Side-chain substitutions in a minibinder against a DUF4180 protein

The target was a DUF4180 domain-containing protein from Caldilineaceae, and the sequence used may be just one domain of it. Its binding site was mostly helical, with a hydrophobic patch bordered by polar and charged side chains. The binder was a helical miniprotein of 63 residues. All structures and outcomes here were computed rather than measured, so effects on binding, however reasonable, remain predictions.

Target sequence: MMSNASVDETHPDFSIRFEQRSGYLYVFVSGPRDDLGVSTRFWERIHAQAVDSENNRLLVEEDFPNQLSTVELFEIAKRTTSMFGYRFKIAHVDQRASDMELNRFAETVAANRGLQTRVFSTVSAAEEWLAS

Starting binder sequence: AIRRRIEENGLDVRDLEILYDFLERQEKEGKIDSTDRRLFDLLATLRENDDEDALEEILRILQ

Co-folded model of the target and the binder:
Amino acid sequence: MMSNASVDETHPDFSIRFEQRSGYLYVFVSGPRDDLGVSTRFWERIHAQAVDSENNRLLVEEDFPNQLSTVELFEIAKRTTSMFGYRFKIAHVDQRASDMELNRFAETVAANRGLQTRVFSTVSAAEEWLAS
Amino acid sequence: AIRRRIEENGLDVRDLEILYDFLERQEKEGKIDSTDRRLFDLLATLRENDDEDALEEILRILQ
């Protein structure tokens, strides 16, 4: 099985980069517009890579010009929890200014279902949380 | 019966509580849009009356 420290992929709706770092898998995902379908597809791809690389700690940065609606965020929180489960710890960094109430809502839905996830404004804060 | 119906749709009662609490805060801050307003009103109705019609509409919205 080939191990790759950096993987770049271009998909129809998003681009994604994976980098193996000390102690976690780094993920950068970007695209022209996010919606429930786009998010579902890139989270499915993230999960596949995390499993293949034997990482259960992830740092995910997103760069999309829009935010998901309340209903879309609710649904993606449920879907990601079903994909990952309690063994994963996922730090999320949003490159665009975050809506703290909406982000905390999504975190609470995921936490209710056992996923350790948290949103940060900086990569360094996310790294500190993943190490703890 | 209401709880069972919720669970048959891949939800639990706490999911709806979390959603209600978030929307209540959005409403109090004047940030709630028309789509979220409808969902909030349905959740309030379900919470007050165990209204099965309200539950069915909530489930349809959350699909």

At the start, the binder's second helix laid Ile18, Leu19 and Phe22 against a target patch that included Leu102, Phe105 and Val109. At one end, binder Asp15 formed a salt bridge with target Arg113, and at the other, binder Arg25 paired with target Glu101. Each design was made from the running best, initially this sequence, and compared with it. All substitutions were in the binder.

The first design changed arginine 14 to methionine and phenylalanine 22 to leucine, and came out behind in the prediction. Met14 rested on target Asn112 as arginine had. Leu22 kept the ring's contacts with target Glu101, Leu102 and Phe105 but no longer reached Thr70, while binder Ile18 lost touch with target Val109 and Asn112. Looser packing was a plausible cause, although neither substitution was tested alone.

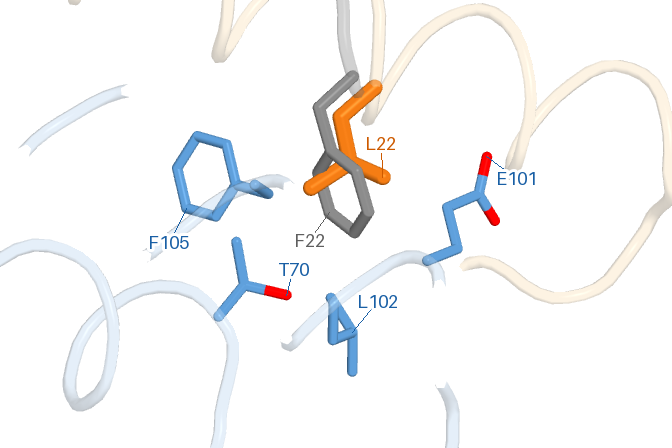
Phenylalanine 22 to leucine, with the old side chain in gray, the new one in orange, and target Thr70, Glu101, Leu102 and Phe105 in blue. Each close-up shows one of several predicted models, with close polar atoms joined by dashes; the text follows the consensus of the predictions, so the two can differ.

Changing aspartate 12 to leucine and aspartate 15 to glutamine was expected to reduce affinity greatly. Both aspartates had hydrogen bonded to target Asn112, and Asp15 had also packed against Phe74 and paired with Arg113. The variant could not be placed reliably on the target, so its contacts were unknown. Neither replacement carried a negative charge to complement the arginine.

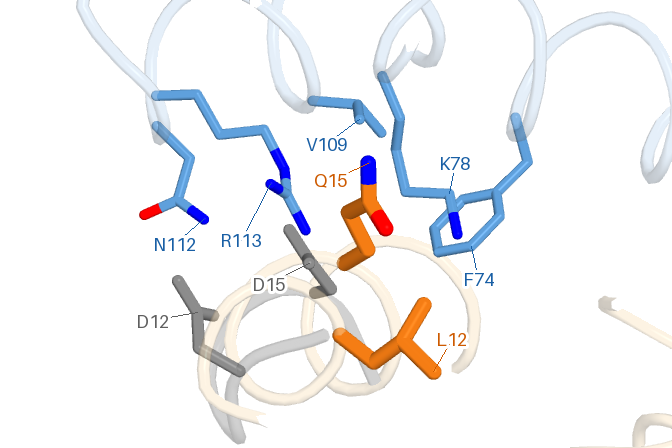
Aspartate 12 to leucine and aspartate 15 to glutamine, overlaid on the earlier pose, with target Phe74, Lys78, Val109, Asn112 and Arg113.

With glutamine 26 to arginine, the modelled interaction got stronger. Glutamine had only grazed target Glu101, whereas arginine formed salt bridges with both Asp99 and Glu101. Its long, positively charged side chain apparently suited this acidic edge of the site. This design became the running best.

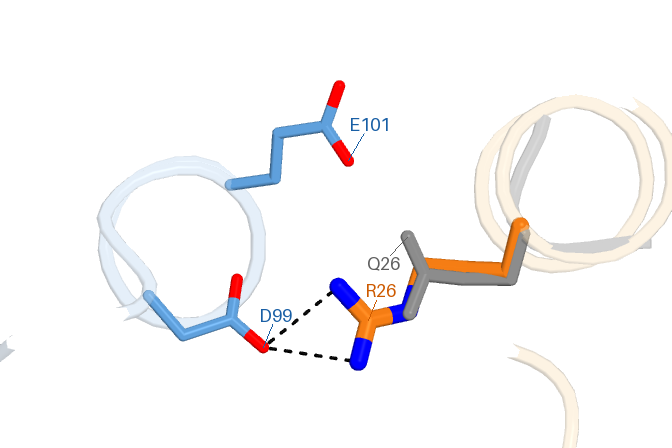
Glutamine 26 to arginine, beside target Asp99 and Glu101.

Isoleucine 18 to tryptophan was far inferior by the score. Isoleucine had nestled among target Phe105, Thr108, Val109 and Asn112, but tryptophan kept only Thr108 and Asn112, and binder Arg26 lost its salt bridge to Glu101. The bulky indole probably fitted poorly and disturbed the seating of the helix. A larger hydrophobic residue does not necessarily pack more extensively.

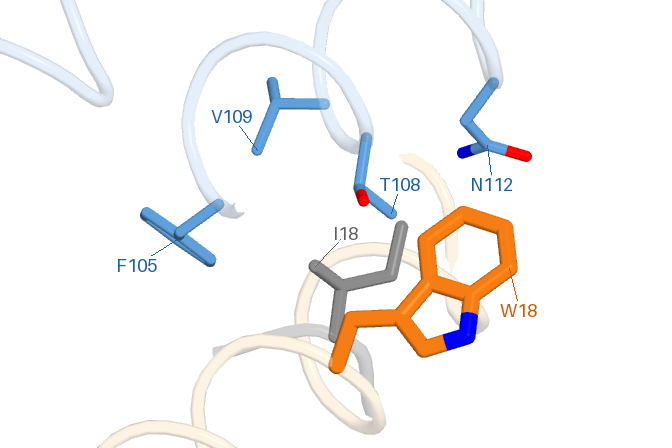
Isoleucine 18 to tryptophan, with target Phe105, Thr108, Val109 and Asn112.

Aspartate 36 to asparagine, in the binder's third helix, came out behind in the prediction. Both side chains hydrogen bonded to target Thr70, so the contacts did not explain the difference. A charged carboxylate may simply have been a better acceptor than a neutral amide.

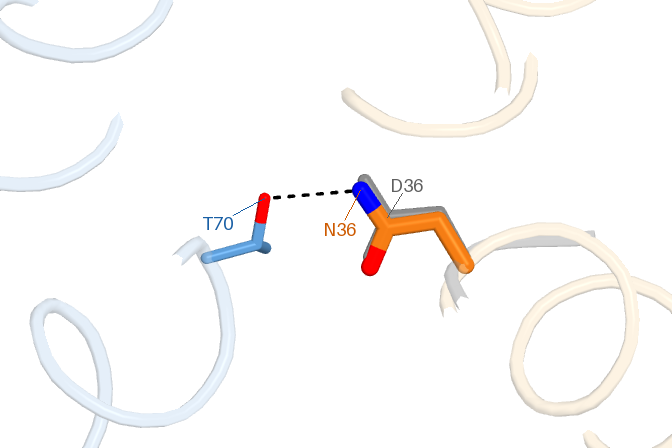
Aspartate 36 to asparagine, next to target Thr70.

Arginine 14 to lysine, together with aspartate 15 to isoleucine, made the modelled interaction much weaker. Lys14 still lay against target Asn112 but lacked the hydrogen bond that Arg14 made in the running best. Ile15 touched target Phe74, Asn112 and Arg113 without the aspartate's hydrogen bond or salt bridge, and binder Ile18 lost Val109. Nonpolar contact seemed a poor exchange for these polar interactions.

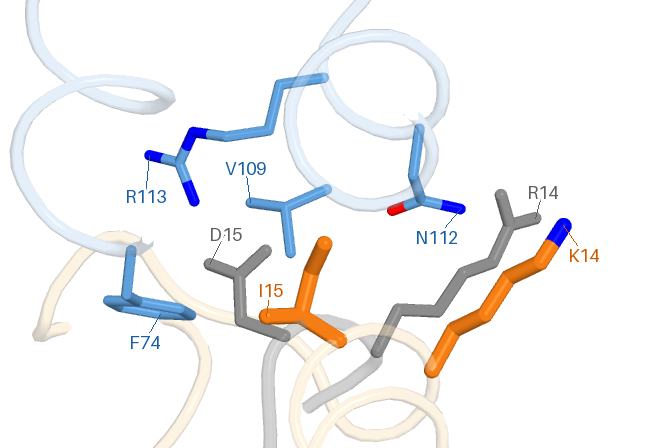
Arginine 14 to lysine and aspartate 15 to isoleucine, with target Phe74, Val109, Asn112 and Arg113.

The design combining phenylalanine 22 to threonine with aspartate 36 to glycine fell far behind in the prediction. Of the ring's target partners, the small threonine retained only Phe105, and glycine gave up the hydrogen bond to Thr70. Binder Leu23, Arg25 and Arg26 picked up some packing, but Ile18 lost Val109 and Asn112. Either substitution could have contributed, and glycine also tends to destabilize helices.

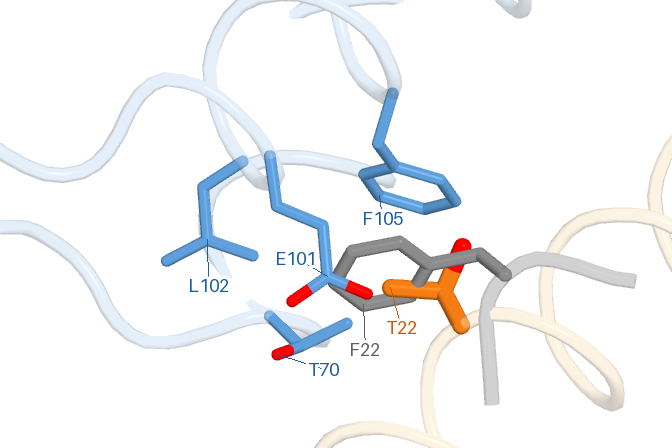
Phenylalanine 22 to threonine, with target Thr70, Glu101, Leu102 and Phe105.

Glutamate 29 to aspartate with aspartate 36 to glutamate left the predicted affinity about the same. Position 29 still held a negative charge near target Glu101, while Glu36 preserved the hydrogen bond to Thr70 and also packed against it. This fitted the idea that charge mattered more than length at position 36. The running best was retained.

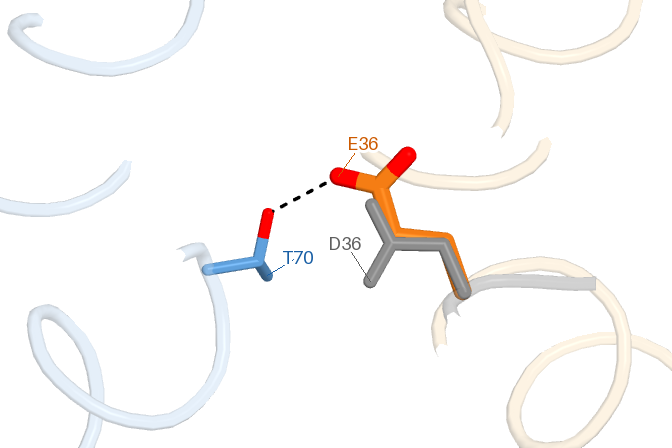
Aspartate 36 to glutamate, next to target Thr70.

Pairing glutamate 29 to arginine with leucine 39 to valine gave a design that was inferior by the score. Arg29 replaced a like-charge approach to target Glu101 with a salt bridge, and binder Leu19 gained contact with target Phe74. Position 39 only brushed target Val71 before and after. These contacts did not account for the decline.

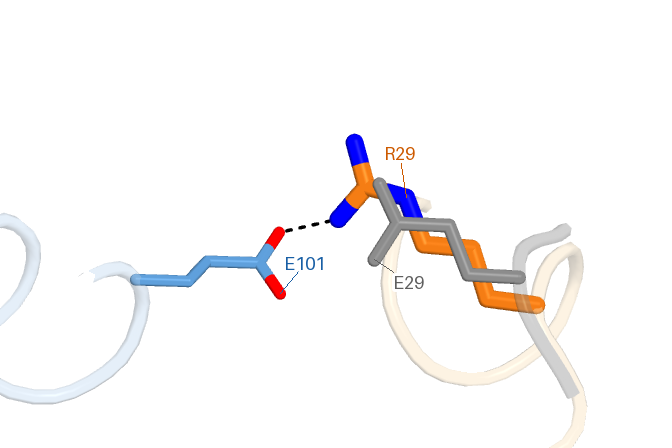
Glutamate 29 to arginine, beside target Glu101.

Isoleucine 18 to serine was expected to reduce affinity. Serine touched only target Phe105, giving up Thr108, Val109 and Asn112. Binder Arg14 gained a hydrogen bond to the Asn112 backbone, but Asp15 lost its bond to that residue and Arg26 its salt bridge to Glu101. Taken with tryptophan, this suggested that position 18 needed a medium-sized hydrophobic side chain.

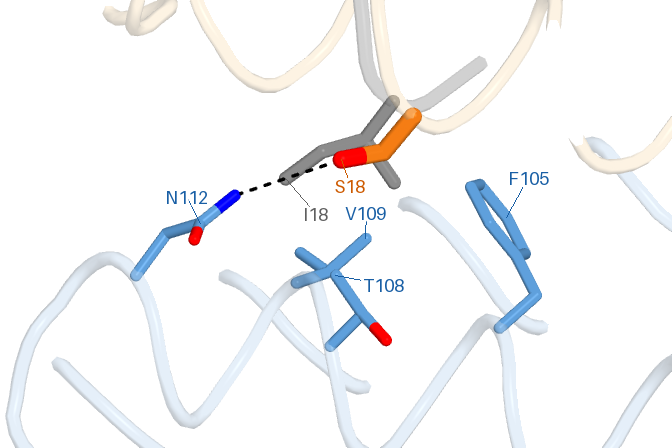
Isoleucine 18 to serine, with target Phe105, Thr108, Val109 and Asn112.

Arginine 14 to serine came out level in the prediction and was not kept. Serine lost the packing against target Asn112 but still hydrogen bonded to it, so the arginine's length and charge appeared dispensable.

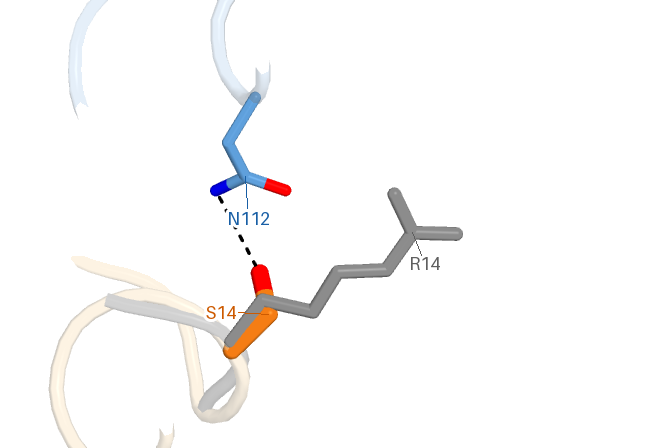
Arginine 14 to serine, next to target Asn112.

After leucine 19 to phenylalanine and arginine 26 to lysine, the modelled interaction weakened sharply. Phe19 added target Thr70 and Phe74 to the leucine's contact with Phe105. Lys26, though still positive, hydrogen bonded to Thr70 instead of pairing with Asp99 and Glu101. The hydrogen bonds from binder Gly10 to target Arg113 and from Asp15 to Asn112 also vanished, as did Ile18's contact with Val109. The larger ring may have shifted the helix, but its effect could not be separated from the lysine's.

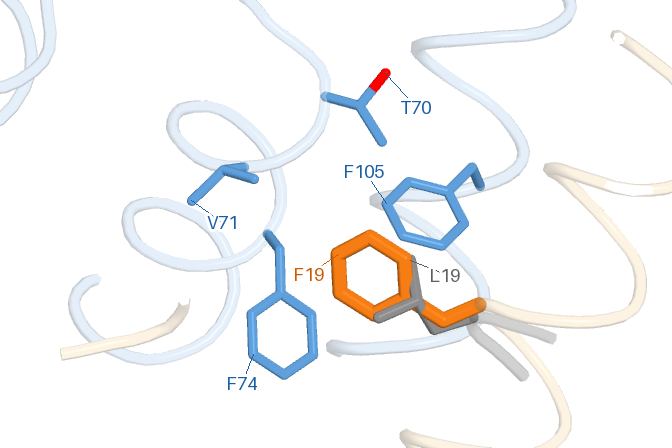
Leucine 19 to phenylalanine, with target Thr70, Val71, Phe74 and Phe105.

Aspartate 15 to tyrosine was much inferior by the score, and no trustworthy binding arrangement emerged. A large neutral ring had replaced the small acid that paired with target Arg113. Whether through crowding or lost charge, this showed that a change at position 15 alone could upset the predicted complex.

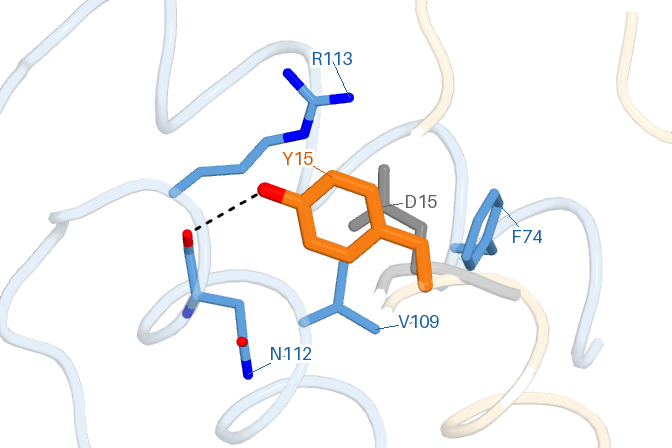
Aspartate 15 to tyrosine, with target Phe74, Val109, Asn112 and Arg113.

Glutamate 29 to arginine, this time on its own, made little difference to the predicted affinity and was not carried forward. The salt bridge to target Glu101 formed again, but a favorable-looking charge pair does not guarantee a gain. The result also implicated leucine 39 to valine in the earlier decline, perhaps through packing within the binder.

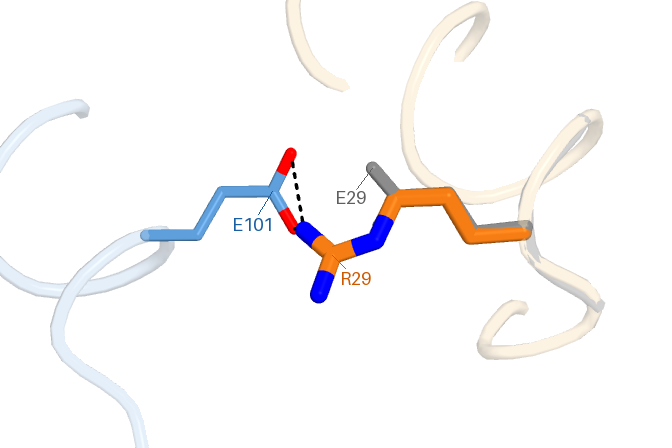
Glutamate 29 to arginine as a lone substitution, beside target Glu101.

Aspartate 12 to threonine with glutamate 29 to lysine was expected to enhance affinity. In the running best, loop residue Asp12 only skimmed target Asn112 and Arg113, and threonine did likewise. Lys29 turned a like-charge approach to target Glu101 into a salt bridge, and binder Arg26 gained packing against Glu101 and Leu102, although Asp15 lost its hydrogen bond to Asn112. Since arginine at 29 had made the same bridge without benefit, the bridge alone was an insufficient explanation, and neither substitution could be credited separately. Both entered the new running best.

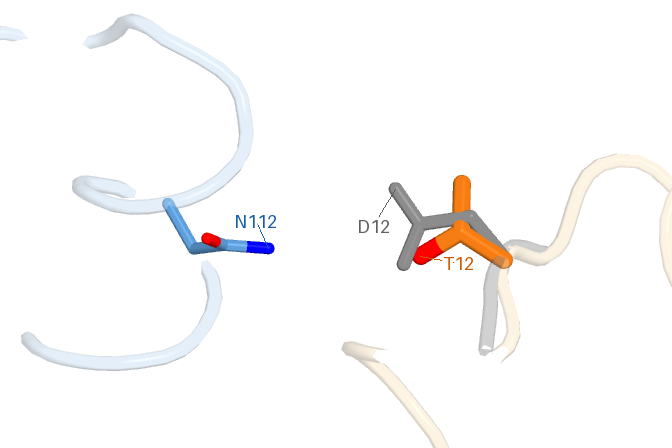
Aspartate 12 to threonine, near target Asn112.

Leucine 23 to tyrosine plus arginine 26 to alanine came out far behind in the prediction. Tyr23 packed against target Thr70, which leucine had hardly reached, but binder Asp36 lost its hydrogen bond there. Alanine abandoned the salt bridges to Asp99 and Glu101 and the packing on Glu101 and Leu102. Given the arginine's earlier benefit, its removal probably contributed.

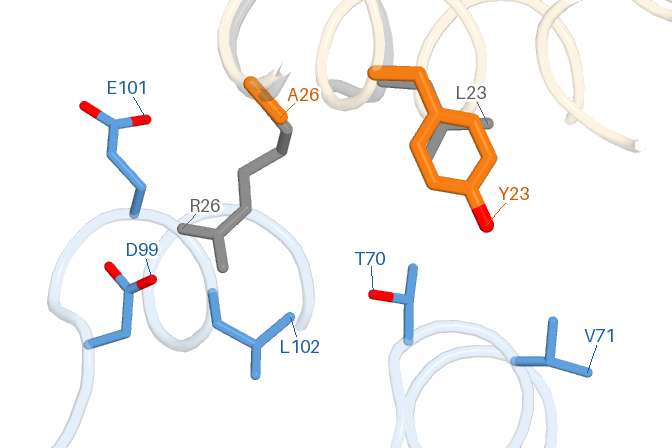
Leucine 23 to tyrosine and arginine 26 to alanine, with target Thr70, Val71, Asp99, Glu101 and Leu102.

With arginine 25 to serine and isoleucine 61 to threonine, the modelled interaction was essentially unchanged, and neither was kept. Ser25 hydrogen bonded to target Glu101 in place of a salt bridge, position 61 remained on the fringe of Val71, and binder Arg26 lost contact with Leu102. With Arg26 and Lys29 nearby, the charge at 25 may have been redundant.

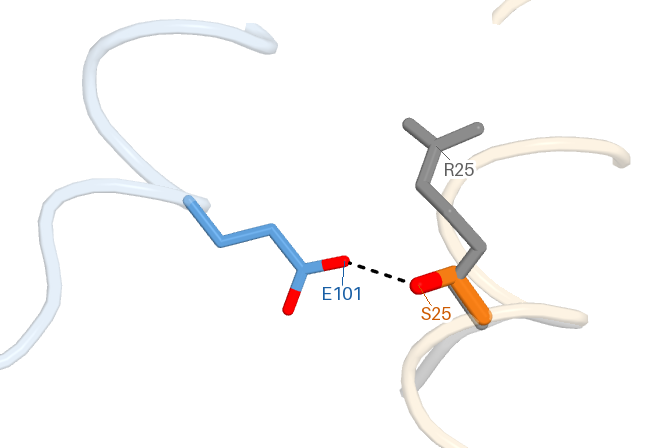
Arginine 25 to serine, beside target Glu101.

Valine 13 to methionine was about equal by the score, leaving the running best in place. Neither side chain made lasting contact with the target, consistent with a position outside the interface.

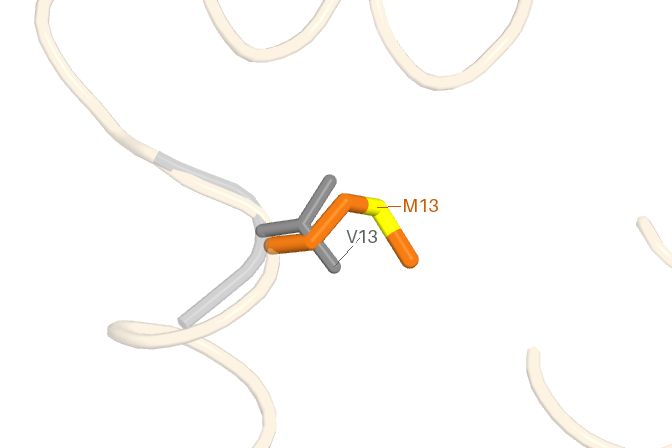
Valine 13 to methionine, with no target residue close enough to be drawn.

Aspartate 15 to proline was expected to reduce affinity substantially. Proline still touched target Phe74 but could not form the salt bridge to Arg113. Binder Leu19 gained Phe74, while Leu11 lost Lys78, Ile18 lost Val109 and Arg26 lost Leu102. Proline may have strained the helix, but it also shared the missing negative charge with every other replacement tried here.

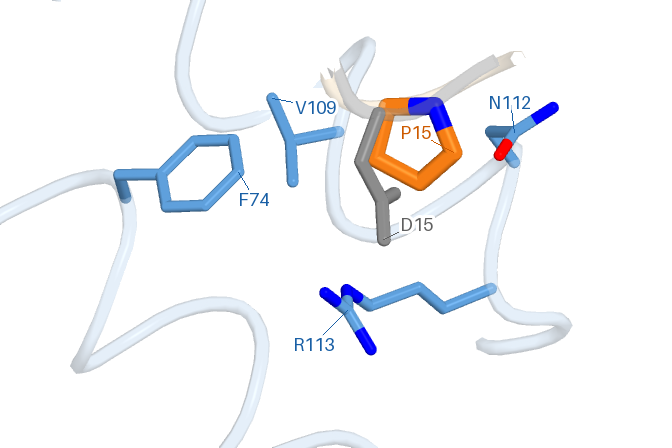
Aspartate 15 to proline, with target Phe74, Val109, Asn112 and Arg113.

The best design overall therefore carried aspartate 12 to threonine, glutamine 26 to arginine and glutamate 29 to lysine. It came out far ahead of the start in the prediction, with a confidently modelled interface.

Final binder sequence: AIRRRIEENGLTVRDLEILYDFLERREKKGKIDSTDRRLFDLLATLRENDDEDALEEILRILQ

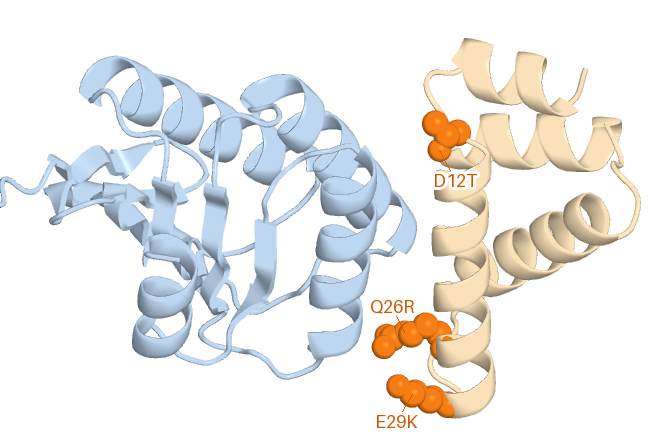
The final complex, with the target in pale blue, the binder in pale orange and the side chains that differ from the start as orange spheres.

For this target, the predictions favored a helix with a well-fitted hydrophobic center and complementary charges at either end. In the center, they favored isoleucine at binder position 18, against target Phe105, Thr108, Val109 and Asn112, over both a bulkier and a small polar residue. Leu19 and Phe22 completed the packing, though they were only varied alongside other positions. At the ends, they favored Asp15 facing target Arg113 and Arg26 reaching target Asp99 and Glu101, with Lys29 and Thr12 supported only as a pair. An acidic residue at 36 suited target Thr70, while binder positions 13, 14 and 25 appeared more forgiving. The predictions argued against removing the acid at 15, greatly resizing 18, shrinking 22, giving up the arginine at 26, or assuming that an extra contact would by itself strengthen binding.